# Reading the interface of a minibinder, replacement by replacement

The target is a GAF domain-containing protein from Actinoplanes.

Target sequence: MMLLEERPRVAFAPHDRLLDVARLGLDHEEPRPYLQDIVDQLAGRLGAPFALIDVLLDGAQVFLAGHGPLPPWIAEAGGTPIEWAFCRPFLTVRQPRIVRDLSEDPMWRDTRLVKVEGARAYIGVPLISHRGHVIGGLCAVDVVPRDFPAEAIAMMESLATEVIDRIESRVAAGG

Starting binder: MPRYIRYENFIVFHKGRIRIVNGKRYADFVLLYPDGDDIKVFKISIPIDSDDEEYIREKVLEAIEEIKEELER

Predicted complex (target, then binder):
């Protein structure tokens, strides 16, 4: 009996992730003007009407920065229920996502963001802290179906690294 | 001060600043209540005597119960 069957430690530890979000001050600060140029740049580079940086809490997503004319209720609240967060899948699969049309996806098509607010195309990359936890996403959204170019992923990953570096540097500098 | 509170179908976001009016302190919240394809939005101001998070959470939950009673009328 030479083979020891090893159970992989697959459990993403949601409590440790949320502690990391809290360490970064992301559960109680809003908005982050030092991130605005990144979402503006992303929207401009992709020609998309919306670009967002969000944080995934345990029951909500909150926006750290946003480009575009957000629905008034989102702008007022600064967030949505987590069930409507297009970046929520990053909590289980931390790879970039490109969706031509969210209205064709059973996960999203019945959400208010798709049915009423008109979100259609999505491209996103995960935001991963220096401690290795997914904290949220950097994304662009369009109100018509479109094929966001896969070539944009490398640029978006560079911007996501910059987002994380700016957030982390403020924790290190200010405690 | 909790940034958000989730209770039943309510998602509550704190507006971030305690206001002082005539020496009294108020915390402001935006409450989202998804209802099918619709979303109801409530803006509330709660007088507070403490910055304790459990105290504030309790005050928000009391306000939610009052809102629920209004919705049932």

Every structure and outcome here is a computed prediction rather than a laboratory measurement.

## 1. Ile11→Leu

Ile11, on the binder's second strand, rests against target Pro81. Does it matter where this side chain branches? The replacement is predicted to be harmless but no improvement, so the start remains the running best. Leucine also reaches Pro81, which suggests that either shape can cover the nonpolar ring.

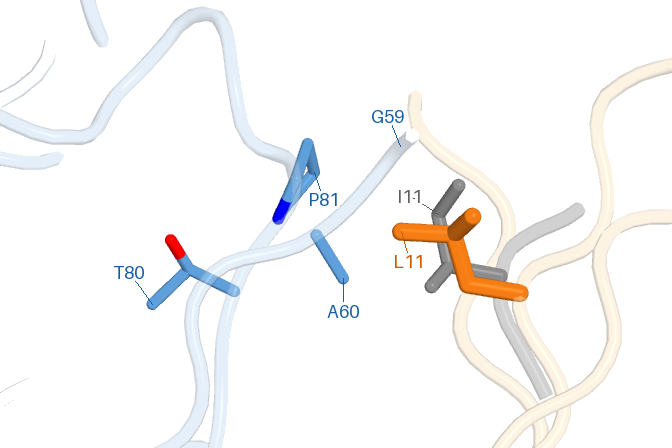
Ile11→Leu near target Ala60 and Pro81, with the old side chain gray, the new one orange and target residues blue. In every panel, a dashed line is a polar contact in that particular model; some don't hold up in repeat predictions, and the text doesn't count them.

## 2. Tyr4→Phe + Val30→Pro

The binder's loop residue Tyr4 touches target Leu57, Gly59 and Ala60 and hydrogen-bonds to Asp58 and the Gly59 backbone. Binder Val30, on strand four, meets target Glu76 and Ala77. What happens when both change?

The pair is expected to hurt badly and is dropped. The binder can no longer be placed reliably on the target. Phenylalanine lacks tyrosine's hydroxyl and proline tends to disrupt strands, so either could be responsible.

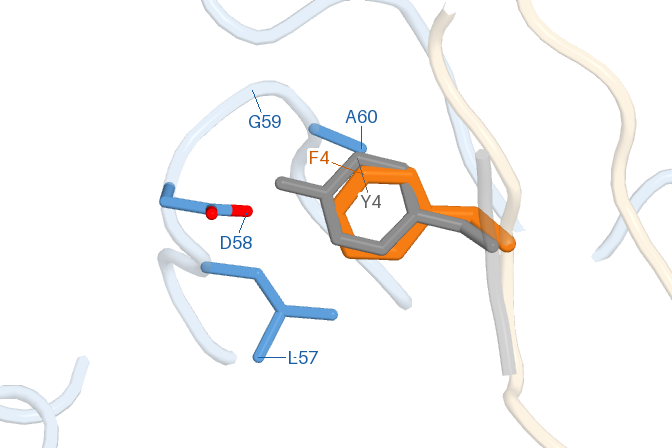
Tyr4→Phe beside target Leu57, Asp58, Gly59 and Ala60.

## 3. Leu32→Ile

On the binder's fourth strand, Leu32 lies against target Trp73 and Ala77. How does its isomer compare? Isoleucine is expected neither to help nor to hurt, and Leu32 stays. The same hydrophobic partners remain in reach, while a salt bridge from binder Asp38 to target Arg112 disappears at no evident cost.

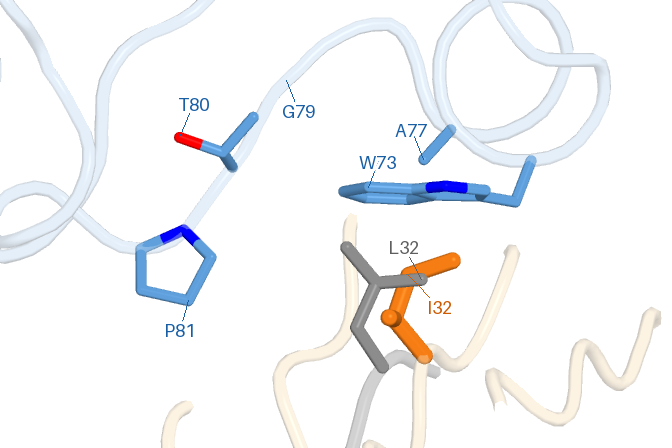
Leu32→Ile with target Trp73, Ala77 and Pro81.

## 4. Ile39→Val

Ile39, on the binder's fifth strand, sits among target Trp73, Trp84 and Arg112. What does trimming a carbon do? It is predicted to be harmless, leaving the running best unchanged. Valine meets the same residues and presumably offers enough nonpolar surface.

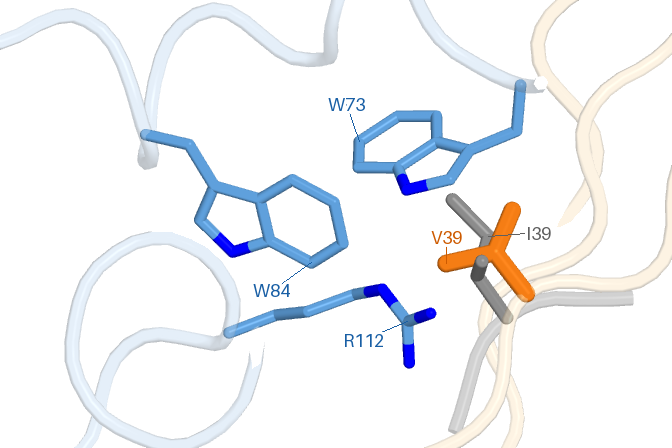
Ile39→Val among target Trp73, Trp84 and Arg112.

## 5. Met1→Ser + Arg17→Pro

Neither of these binder loop residues has a lasting contact with the target. Will replacing them register? Together they are predicted to be helpful, and this variant becomes the running best.

The Ser1 backbone hydrogen-bonds to target His28, and binder Lys15 gains a hydrogen bond to the backbone of target Ala77. Pro17 has no steady partner here but may stiffen its loop. Neither replacement can be credited alone.

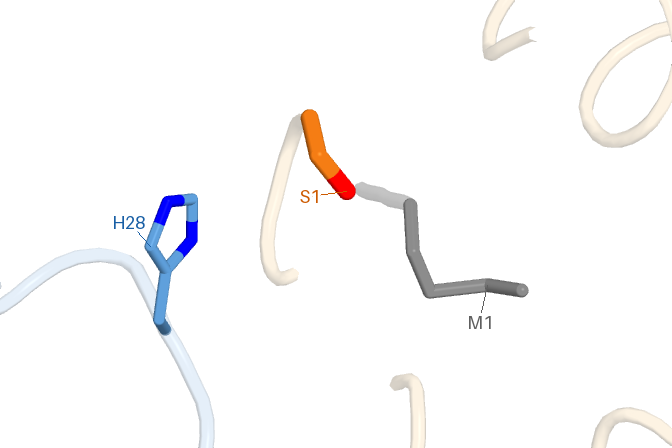
Met1→Ser next to target His28.

## 6. Tyr4→Ala

Binder Tyr4 still lies along target Leu57, Gly59 and Ala60, with hydrogen bonds to Asp58 and Gly59. What follows if it shrinks to a methyl group? Alanine is expected to help, and it joins the running best.

Ala4 touches Gly59 and makes a backbone-to-backbone hydrogen bond with Asp58. A small side chain may let the two main chains settle together more comfortably.

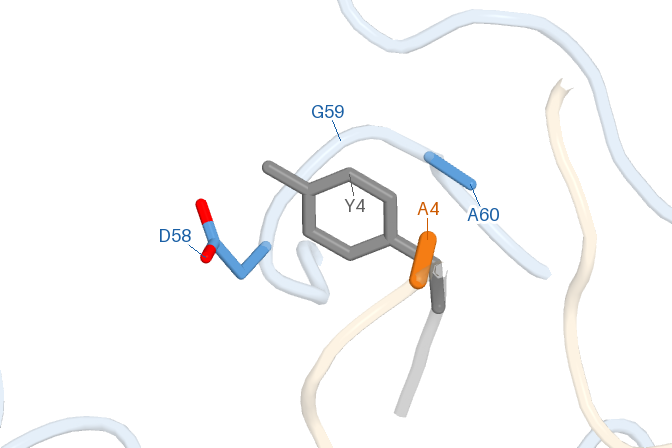
Tyr4→Ala by target Asp58, Gly59 and Ala60, with the old binder overlaid on the new pose.

## 7. Arg6→His

From the binder's first strand, Arg6 forms a salt bridge with target Glu83 and a hydrogen bond to the Gly59 backbone. How does histidine fare here? The replacement is predicted to be harmful, so Arg6 stays. His6 only grazes target Asp58 and Gly59. Being shorter and mostly uncharged, it probably cannot serve as a partner for Glu83.

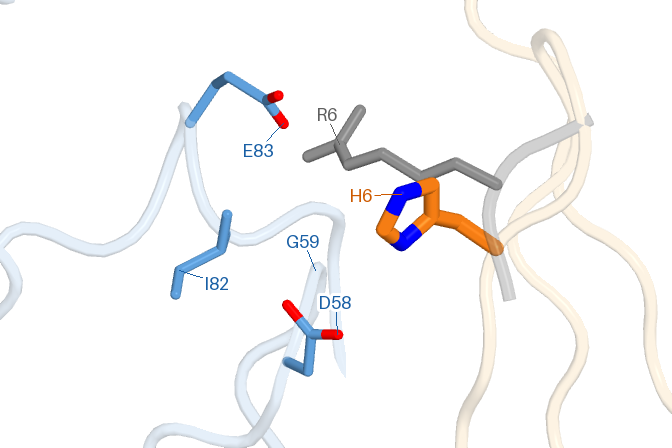
Arg6→His with target Asp58, Gly59 and Glu83.

## 8. Arg6→His + Leu32→Asn

In the running best, Arg6 engages target Gly59 and Glu83, while Leu32 now leans on target Thr80 and Pro81. What if histidine arrives together with asparagine? This variant is predicted to be very harmful and is discarded.

Both new residues make only glancing contacts. The setback exceeds that of histidine alone, suggesting that a polar amide is a poor match for the largely nonpolar patch facing binder position 32.

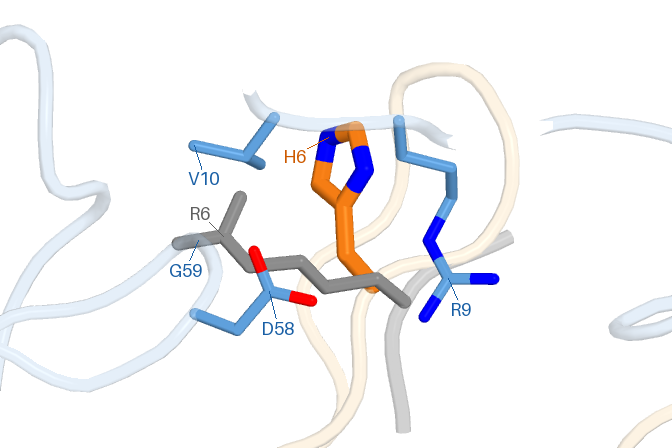
Arg6→His near target Asp58 and Gly59, with the old binder overlaid on the new pose.

## 9. Ala4→Ile + Ile39→Phe

Binder Ala4 adjoins target Asp58 and Gly59, and binder Ile39 contacts target Trp73, Trp84 and Arg112. What does extra bulk at both sites bring? It is expected to hurt greatly, and neither replacement is kept.

The binder shifts. Ile4 touches target Gly59 and Ala60 without the backbone bond to Asp58, and Phe39 misses Trp84. Crowding at either site is a plausible cause.

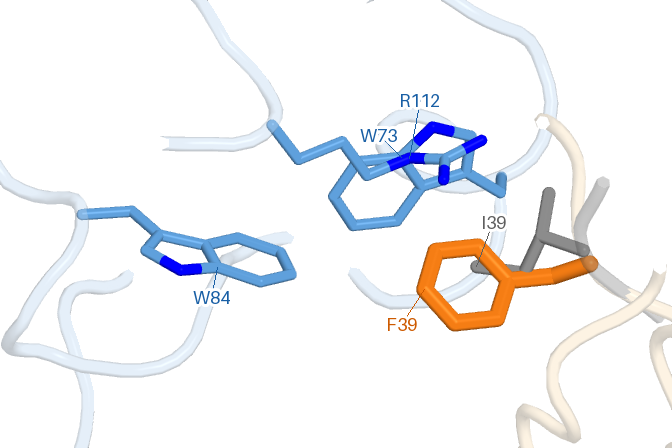
Ile39→Phe among target Trp73, Trp84 and Arg112, with the old binder overlaid on the new pose.

## 10. Lys15→Gly

Lys15, in a binder loop, now makes a salt bridge with target Glu29. How does the design respond to removing this side chain? Glycine is predicted to be very harmful, so lysine remains.

Gly15 scarcely reaches Glu29, the binder moves, and its Asp37 loses a salt bridge with target Lys115. The charge pair at Glu29 probably helps hold the binder's orientation, and glycine may also loosen the loop.

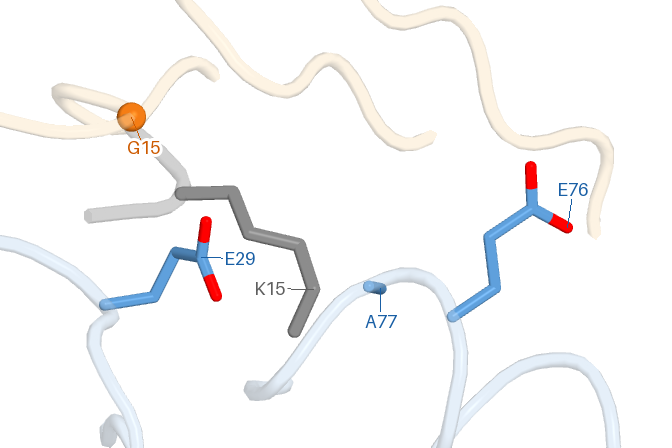
Lys15→Gly with target Glu29, Glu76 and Ala77.

## 11. Phe13→Leu + Pro17→Gln

Phe13, on the binder's second strand, covers target Glu29, Ala60, Val62 and Gly79, and binder Pro17 now rests on target His28. What comes of exchanging both rings for open chains? The pair is expected to hurt and is set aside.

Leu13 retains only Val62, while Gln17 leaves His28 and just brushes target Glu30. Lost packing at either position could explain the result.

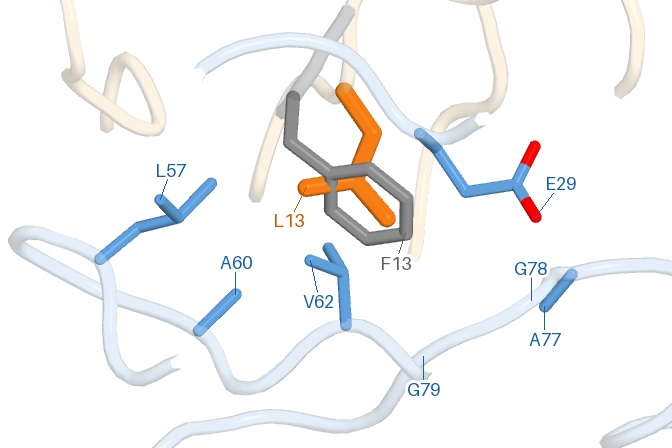
Phe13→Leu facing target Glu29, Ala60, Val62 and Gly79.

## 12. Ile11→Val + Ile39→Val

Binder Ile11 touches target Pro81, and binder Ile39 meets target Trp73, Trp84 and Arg112. What if both are shortened at once? The variant is predicted to be harmless, though it does not displace the running best. Val11 keeps Pro81, and Val39 keeps Trp73 and Arg112 but loses Trp84. Both sites seem to tolerate a slightly smaller hydrophobic residue.

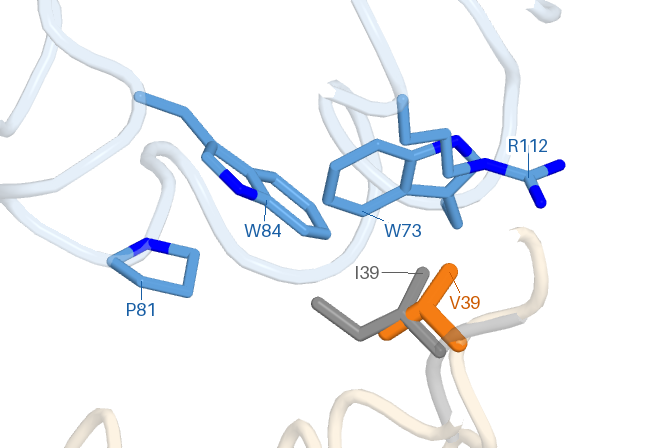
Ile39→Val with target Trp73, Pro81, Trp84 and Arg112.

## 13. Pro34→Ile

Pro34, on the binder's fourth strand, contacts target Trp84. How will isoleucine do in its place? It is expected to help, and the running best takes it up.

Ile34 spans target Pro81 as well as Trp84. Elsewhere, binder Arg3 gains a salt bridge with target Asp58, while binder Asp37 loses its bridge to target Lys115. Wider hydrophobic coverage and isoleucine's preference for strands are likely reasons for the gain.

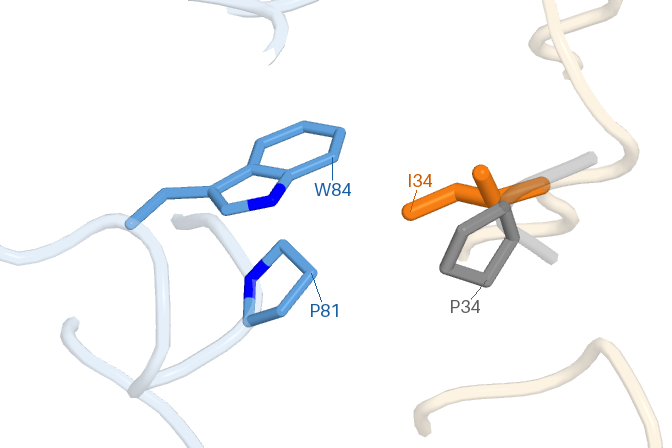
Pro34→Ile beside target Pro81 and Trp84.

## 14. Phe13→Leu

Binder Phe13 now lies against target Glu29, Val62 and Gly79. What does leucine do without an accompanying replacement? It is predicted to be very harmful, and Phe13 is retained.

The binder repositions, bringing Leu13 against target Ala60, Gly79, Thr80 and Pro81. New contacts appear elsewhere, but binder Ser1 and Pro2 lose interactions with target Asp27, Leu18 and Ala22. The broad aromatic ring appears to seat the binder in a way leucine cannot.

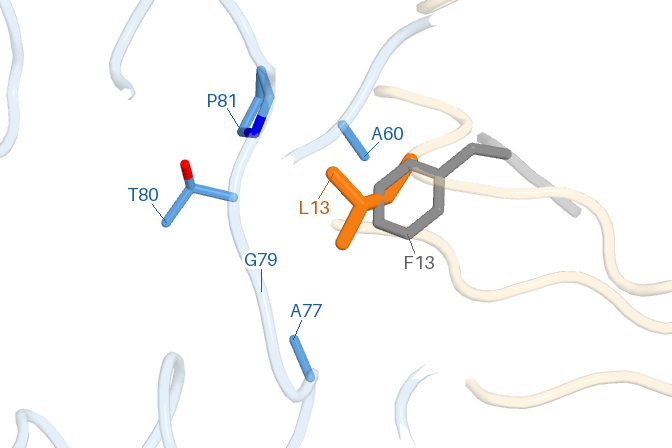
Phe13→Leu near target Ala60, Gly79, Thr80 and Pro81, with the old binder overlaid on the new pose.

## 15. Ile39→Val

Binder Ile39 still meets target Trp73, Trp84 and Arg112. Does valine behave differently with Ile34 nearby? It is again expected neither to help nor to hurt, so Ile39 stays. Val39 preserves those contacts, suggesting that the extra carbon contributes little.

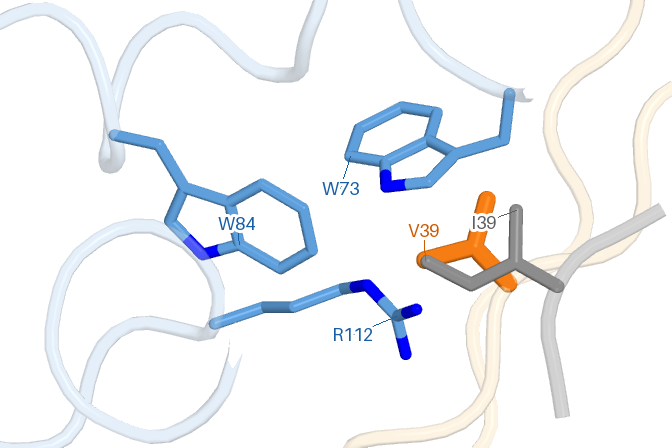
Ile39→Val against target Trp73, Trp84 and Arg112.

## What this target wants

The best design overall carries Met1→Ser + Tyr4→Ala + Arg17→Pro + Pro34→Ile. Together these are predicted to be very helpful relative to the start, and the interface is modelled with confidence.

Final binder: SPRAIRYENFIVFHKGPIRIVNGKRYADFVLLYIDGDDIKVFKISIPIDSDDEEYIREKVLEAIEEIKEELER

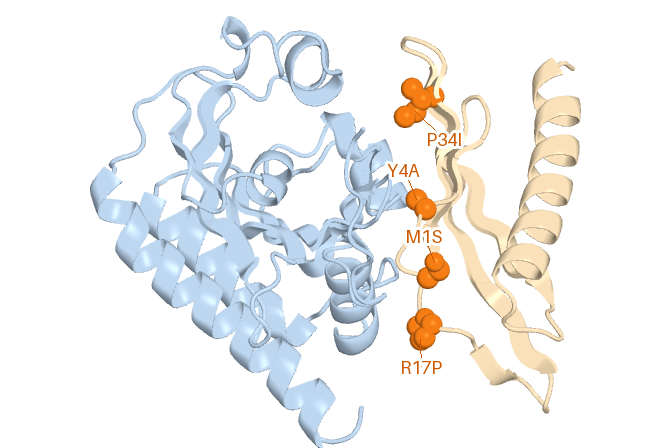
The final complex, with the target pale blue, the binder pale orange and side chains that differ from the start as orange spheres.

The predictions favor long, positive side chains at binder positions 6 and 15, facing target Glu83 and Glu29, and phenylalanine at 13, over target Val62 and Gly79. They favor aliphatic residues against the target's Trp73, Pro81 and Trp84: isoleucine, leucine or valine at binder position 11, leucine or isoleucine at 32, isoleucine at 34, and isoleucine or valine at 39. A small residue suits position 4, where the backbone pairs with target Asp58, and binder Ser1 and Pro17 are favored as a pair.

The clearest things to avoid, by these predictions, are losing the charge at binder position 6 or 15 and swapping the ring at 13 for leucine. A polar residue at 32 also looks unfavorable. Proline at 30 and added bulk at 4 or 39 are suspect, though the evidence against them comes from combined replacements.